Side-chain substitutions in a minibinder against a DUF3806 domain-containing protein

The target is a bacterial DUF3806 domain-containing protein.

Target sequence: MKTQVRFRSKKFPPYESEEEQLNPGIWGKRLAEYLATRLAEKGIETGEINAEDWGWFLPIKTTGPAIALCCGHQDGEDDEFLCFSEPSTPVVRKLFNKVDLTPQLSRLLGAIEQILASDPDVREVVWEEPR

Starting binder sequence: MRRPFSIRTQLRLALLFFDDEELLRVGRIALEFAKETPDPTLEEVLDYLSSVPPEEVERFREAFEEFIEQIR

Computed backbone of the complex, before any changes:
Amino acid sequence: MKTQVRFRSKKFPPYESEEEQLNPGIWGKRLAEYLATRLAEKGIETGEINAEDWGWFLPIKTTGPAIALCCGHQDGEDDEFLCFSEPSTPVVRKLFNKVDLTPQLSRLLGAIEQILASDPDVREVVWEEPR
Amino acid sequence: MRRPFSIRTQLRLALLFFDDEELLRVGRIALEFAKETPDPTLEEVLDYLSSVPPEEVERFREAFEEFIEQIR
Repeated sequence: MKTQVRFRSKKFPPYESEEEQLNPGIWGKRLAEYLATRLAEKGIETGEINAEDWGWFLPIKTTGPAIALCCGHQDGEDDEFLCFSEPSTPVVRKLFNKVDLTPQLSRLLGAIEQILASDPDVREVVWEEPR
Repeated sequence: MRRPFSIRTQLRLALLFFDDEELLRVGRIALEFAKETPDPTLEEVLDYLSSVPPEEVERFREAFEEFIEQIR
């Protein structure tokens, strides 16, 4: 399953002092806010957006096992962005059993694809297998 | 994307996937420490849990380490 997407957009510059909050060269709060808003419009509720040393962590509220969306700018040109799910693969082991998250990940990632594809300011969208 | 994740990120991920109330309670305490401490080690996080019964800390450590191995 392709659970990682890269794209370009000039809509998501860093906030002032955002790199100091995270790390030099790391930002994406505007992207996280944008995705949270657009996901909510599609009926996908999110939790609180969390700063991390690599970008922004966005919990996804589900009726089943929780999943997350991770996003931000990490390298390359200033308009390059990365977004991926956690878990990065659909089958996960919870202690002593396996849980198949394909329905939940497919719904989330399908919504992300629709959001990105419909925005004329988003370009060069590439879906990838997890690294 | 950079791997391995920091302990703070690993704790956030573990808290998404645990469904045991004891593991979740202990993990939330661990995450509070990890959020306020620059670059903590796993040992520092576990040492912070001194107010948690040792058997609960051990159970959390085992579950956490197994989870981290799974997502490596």

Every structure and outcome here is a prediction, and none comes from measurement.

The first variant changes Phe5 to Trp in the binder's N-terminal loop and is predicted to be neutral. The starting design has no reliable placement on the target, so there are no earlier contacts to compare. The indole rests against target Trp54 and Phe84, but this aromatic packing brings no clear gain and is not kept.

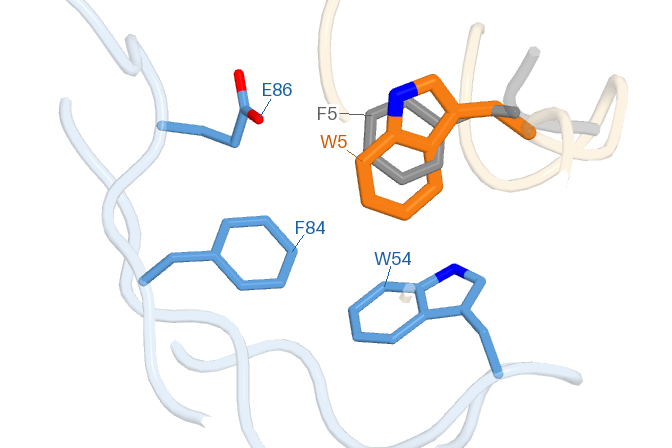
Phe5 to Trp near target Trp54, Phe84 and Glu86, with the old side chain gray, the new one orange and target residues blue. Only one of the repeated predictions is pictured each time, with dashes for its possible hydrogen bonds; the description keeps to bonds found in a majority of the models.

Met1 to Glu at the N-terminus, Leu16 to Lys in helix 1 and Leu23 to Glu in helix 2 together make the design less likely to bind, by the model. Its position remains uncertain, so contacts cannot explain the result. All three replace a hydrophobic side chain with a charged one, which may cost packing. The starting design stands.

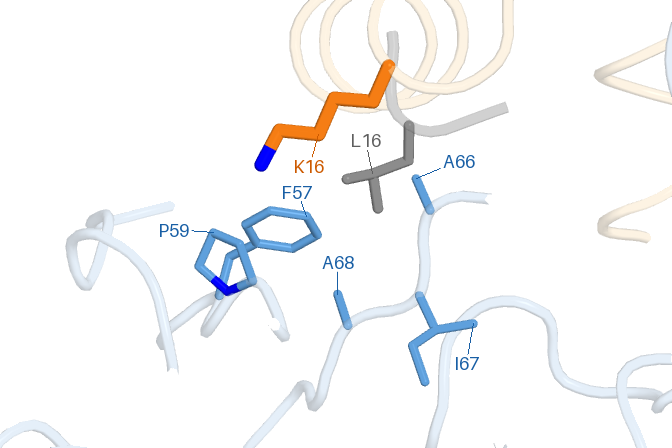
Leu16 to Lys beside target Phe57, Ala66, Ile67 and Ala68.

Two loop substitutions, Phe5 to Tyr and Pro40 to Ala, are jointly predicted to be beneficial. The binder now takes a defined position, with Tyr5 lying against target Trp54 and Glu86 and hydrogen bonding to the latter. Ala40 makes no lasting contact. Tyrosine plausibly suits this site by offering both a ring and a donor for the carboxylate, although Ala40 could contribute through the fold. This becomes the best design so far.

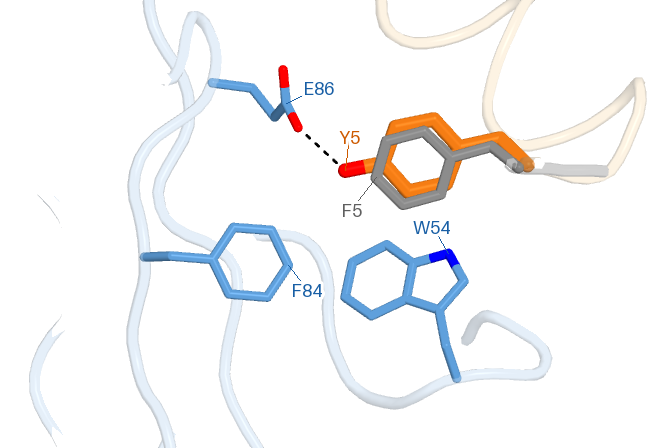
Phe5 to Tyr with target Trp54, Phe84 and Glu86.

Changing Met1 to Ile along with Arg8 to Trp in helix 1 is predicted to be strongly deleterious. Met1 only grazes target Gln74, whereas Arg8 forms a salt bridge with target Glu52. The variant cannot be placed reliably and is dropped. Loss of the charge pair is the likelier cause, though the two changes are not separated.

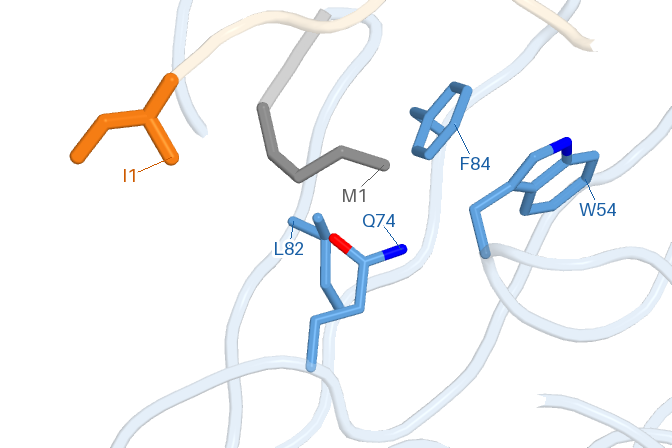
Met1 to Ile, overlaid on the earlier design's pose, near target Trp54, Gln74 and Phe84.

The next variant combines Phe17 to Ile in helix 1, Glu22 to Val in helix 2 and Glu66 to Tyr in helix 4. By the model, it is less likely to bind. Beforehand, Phe17 leans on target Lys94, Glu66 pairs with target Arg93, and Glu22 has no persistent partner on the target. Afterwards the binding mode is unclear, leaving no way to assign the loss, and the variant is set aside.

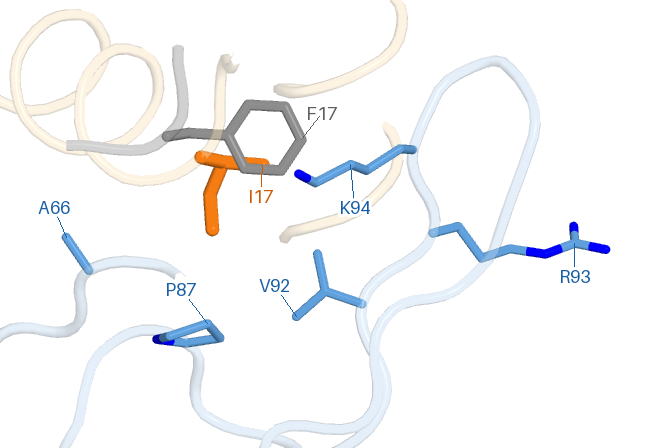
Phe17 to Ile among target Pro87, Val92, Arg93 and Lys94.

Tyr5 to Ala, made alone, is predicted to be strongly deleterious. A methyl group cannot replace the ring against target Trp54 or the hydrogen bond to target Glu86, and the binder loses its defined position. This isolates the importance of the tyrosine side chain, without distinguishing ring from hydroxyl. Tyr5 stays.

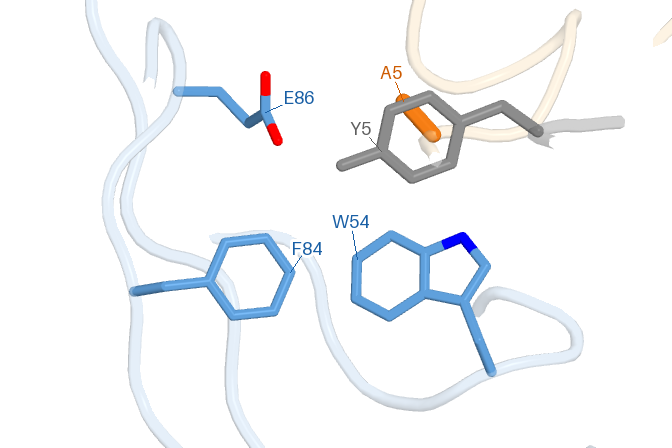
Tyr5 to Ala with target Trp54, Phe84 and Glu86.

With Arg2 to Phe in the N-terminal loop, Arg12 to Tyr in helix 1 and Glu66 to Asp, the model finds binding less likely. Each original residue makes a salt bridge: Arg2 to target Glu86, Arg12 to target Glu52 and Glu66 to target Arg93. Arg12 also hydrogen bonds to target Asn50 and lies against target Phe57. Removing two positive charges and shortening the acidic side chain may explain why the variant has no settled position. It is not kept.

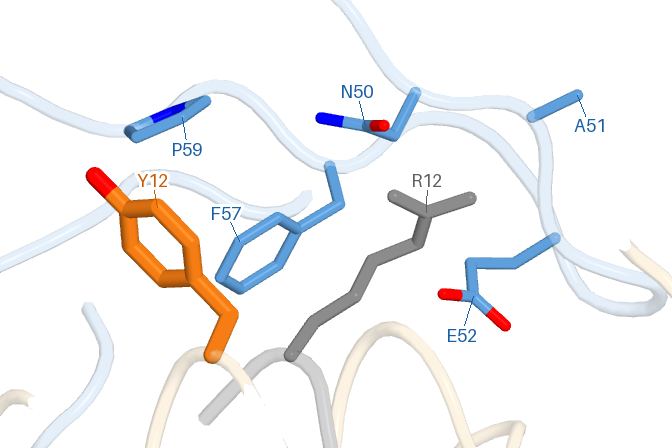
Arg12 to Tyr near target Asn50, Glu52 and Phe57.

Leu13 to Val in helix 1, combined with Phe17 to Ile and Glu66 to Tyr, is predicted to be strongly beneficial. Leu13 touches target Phe57 and Glu86, while the smaller valine touches only Glu86. Ile17 keeps the contact with target Lys94 and adds target Pro87 and Leu101. Tyr66 trades a salt bridge for packing along target Arg93, Lys94 and Leu95. Elsewhere, binder Leu16 gains a main-chain hydrogen bond with target Ala66 and contact with target Ile67, and binder Glu62 reaches target Leu95.

The same Ile17 and Tyr66 fare poorly in the earlier combination with Val22, so Val13 may allow a closer fit, Val22 may be harmful, or both. All three substitutions pass into the best design so far.

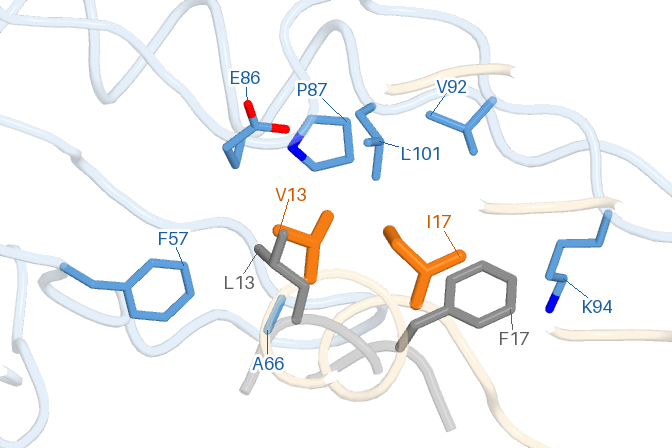
Phe17 to Ile and Leu13 to Val with target Phe57, Glu86, Pro87, Lys94 and Leu101.

A variant carrying Leu16 to Met and Tyr66 to His is far less likely to bind, by the model. Leu16 sits in a hydrophobic patch formed by target Phe57, Ala66, Ile67 and Ala68, and Tyr66 covers target Arg93 to Leu95. No dependable arrangement survives the change. Flexible methionine and the smaller, more polar histidine may fit these surfaces less well, and neither is adopted.

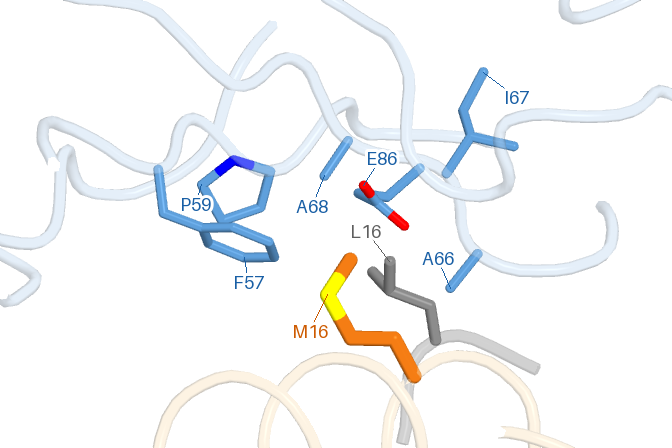
Leu16 to Met beside target Phe57, Ala66, Ile67 and Ala68.

Met1 to Tyr, together with Asp19 to Trp in the loop after helix 1, is predicted to be strongly deleterious. Residue 1 merely brushes the target in either form. Trp19 lies against target Lys94 but cannot supply the aspartate's salt bridge to it, and binder Ile17 loses target Leu101. Charge therefore seems more useful than bulk at position 19, although Tyr1 may share the blame. Both are discarded.

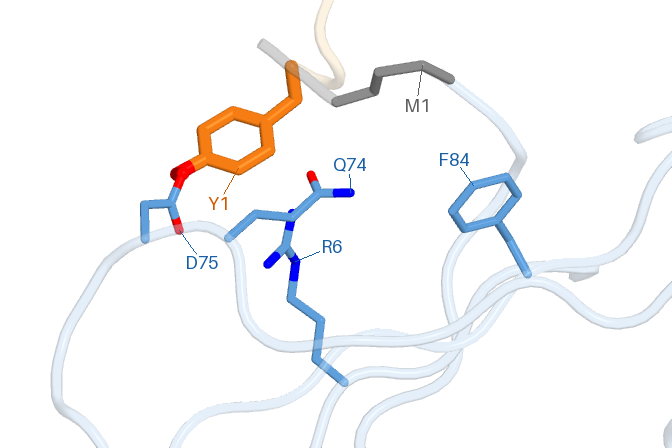
Met1 to Tyr near target Arg6, Gln74 and Asp75.

On its own, Ile71 to Gln at the end of helix 4 makes binding far less likely in the model. The isoleucine only skims target Glu86 and the glutamine has no stable contact, so direct interactions explain little. Other contacts rearrange, however. Although some appear, such as binder Ile17 with target Val92, the binder loses the main-chain bond from Leu16 to target Ala66 and the packing of Ile17 on target Leu101 and Glu62 on target Leu95. Ile71, which is retained, may help hold the helices in register.

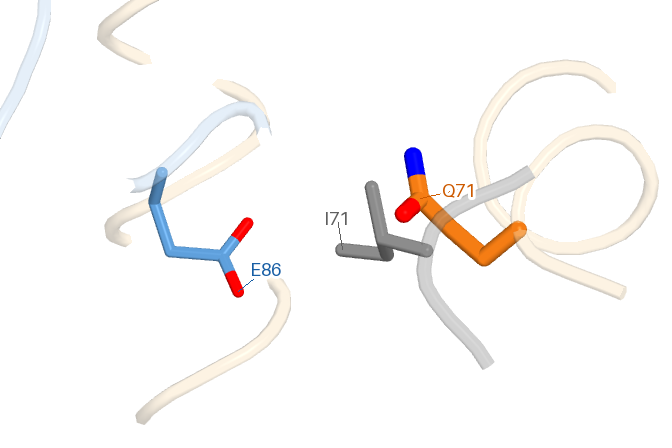
Ile71 to Gln with target Glu86.

Ala63 to Phe, also in helix 4, is predicted to be strongly deleterious. The alanine has no consistent contact, while the new ring meets target Leu95, as does binder Asp20. Yet the same three interactions of binder Leu16, Ile17 and Glu62 disappear. The added bulk probably shifts the binder out of its close fit, and Ala63 remains.

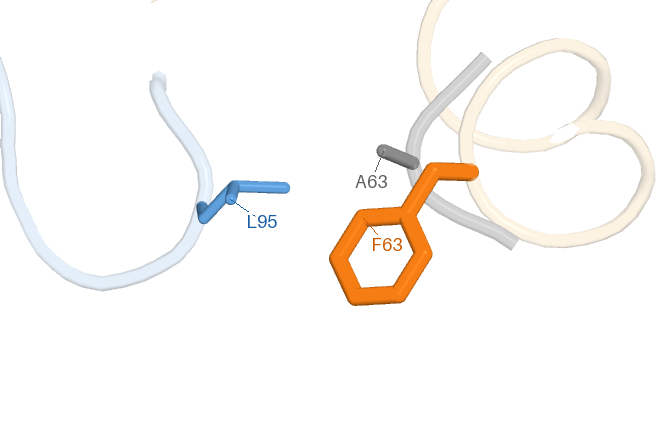
Ala63 to Phe next to target Leu95.

Pairing Arg3 to Trp in the N-terminal loop with Gln70 to Tyr in helix 4 leaves the design far less likely to bind, by the model. Arg3 has only glancing contacts with target Asn23 and Asp53 at this stage, and Gln70 rests on target Arg93. With two large aromatics in their place, the binder's position becomes uncertain. The contacts do not show which is responsible, and neither is carried forward.

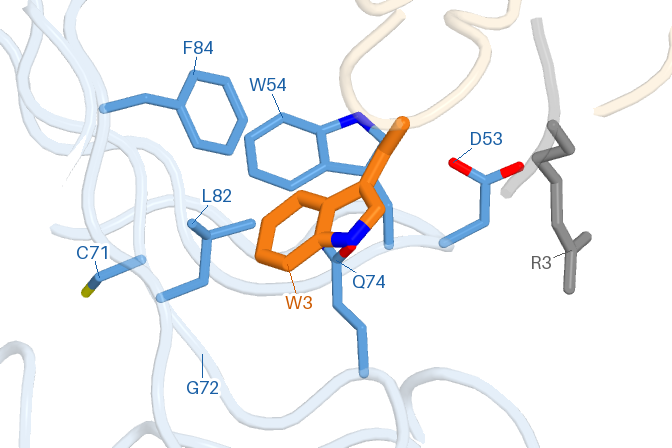
Arg3 to Trp, overlaid on the earlier design's pose, near target Asp53, Trp54 and Phe84.

At the binder's C-terminus, Arg72 to Gln is predicted to be beneficial. The arginine lightly touches target Arg131, and the glutamine makes no sustained contact. Relief of repulsion between two positive side chains is a reasonable inference, since the new residue gains no partner. Gln72 joins the best design so far.

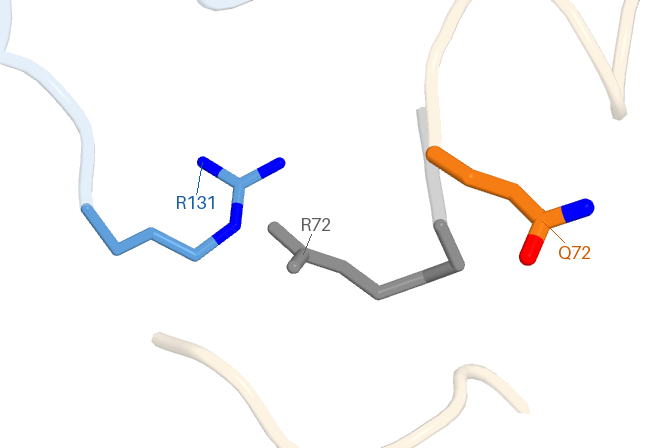
Arg72 to Gln near target Arg131.

Arg3 to Gly with Tyr66 to Glu is predicted to be strongly deleterious. In the best design so far, Arg3 now forms a salt bridge with target Asp53 and lies against target Trp54, and glycine does neither. Glu66 recovers its salt bridge to target Arg93 but gives up the tyrosine's broad packing. Although binder Arg2 picks up target Phe84 and Glu86, the same three interactions of binder Leu16, Ile17 and Glu62 are lost again. The new charge pairs apparently cannot compensate, and the variant is dropped.

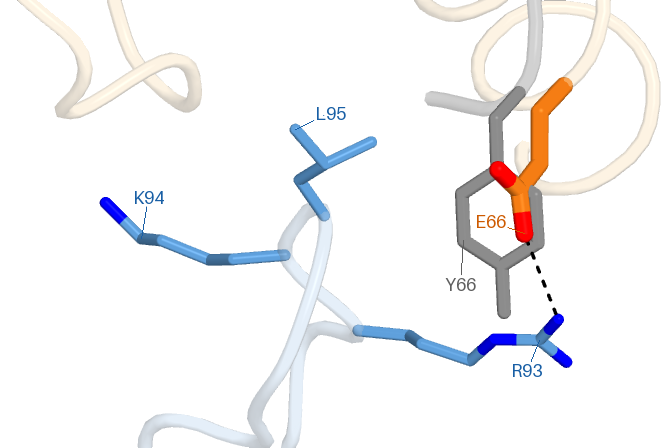
Tyr66 to Glu with target Arg93, Lys94 and Leu95.

When Arg2 to Lys, Leu16 to Phe and Gln70 to Met are made together, binding is far less likely by the model. The original residues meet target Arg131, the patch around target Phe57, and target Arg93, respectively, while the variant has no trustworthy placement. Phenylalanine may be too large for the leucine's site, but its effect is not isolated. None of the three is kept.

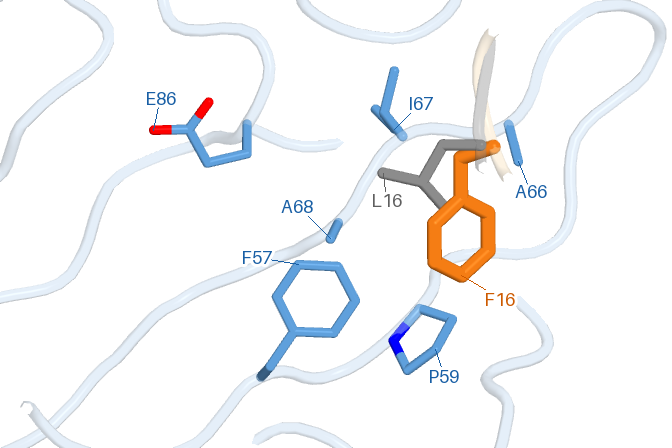
Leu16 to Phe, overlaid on the earlier design's pose, beside target Phe57, Ala66, Ile67 and Ala68.

The combination of Arg3 to Val, Ala63 to Gln and Tyr66 to Val is predicted to be strongly deleterious. Val3 gives up target Asp53 and Trp54, and Val66 reaches only target Leu95, leaving Arg93 and Lys94. Gln63 also settles against target Leu95, and binder Gln70 gains a hydrogen bond to the main chain of target Arg93. Meanwhile, binder Ile17 loses its packing on target Lys94 and binder Glu62 loses target Leu95. The missing salt bridge and reduced coverage probably outweigh the gains, and the variant is set aside.

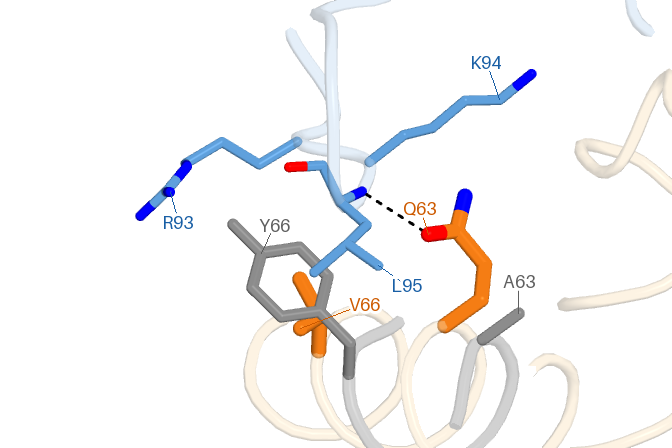
Tyr66 to Val and Ala63 to Gln with target Arg93, Lys94 and Leu95.

The best design overall carries Phe5 to Tyr, Leu13 to Val, Phe17 to Ile, Pro40 to Ala, Glu66 to Tyr and Arg72 to Gln. By the model, it has a well-defined interface and is far more likely to bind than the starting design.

Final binder sequence: MRRPYSIRTQLRVALLIFDDEELLRVGRIALEFAKETPDATLEEVLDYLSSVPPEEVERFREAFEYFIEQIQ

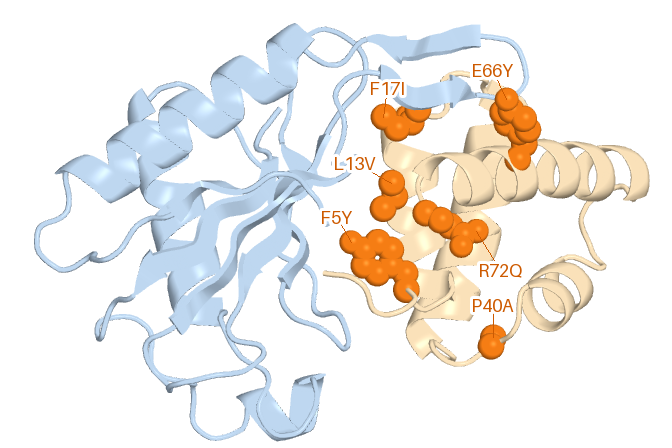
The whole final complex, with the target pale blue, the binder pale orange and side chains that differ from the start as orange spheres.

The predictions favor a binder that serves three regions of this target. Around the target's acidic loop, they favor arginines at binder positions 3, 8 and 12 to pair with target Asp53 and Glu52, with binder Thr9 hydrogen bonding to target Glu52 and Trp54, and a tyrosine at position 5 spanning target Trp54 and Glu86. For the hydrophobic surface around target Phe57, Ala66 to Ala68, Pro87 and Leu101, they favor the branched aliphatic side chains of binder Leu16 and Ile17, with Val13 alongside and the main chain of Leu16 close enough to bond to target Ala66. Along target Val92 to Leu95, they favor broad packing by binder Tyr66, supported by Glu62, Phe67 and Gln70, and a salt bridge from binder Asp19 to target Lys94. Many of these preferences rest on grouped substitutions or on contacts alone.

Single substitutions give the clearest predicted preferences on the binder: tyrosine over alanine at position 5, alanine over phenylalanine at 63, isoleucine over glutamine at 71 and glutamine over arginine at 72. The predictions disfavor variants that replace the charged binder residues 3, 8, 12 or 19 with aromatics, and those that gain a local contact at the cost of the close fit around binder Leu16 and Ile17.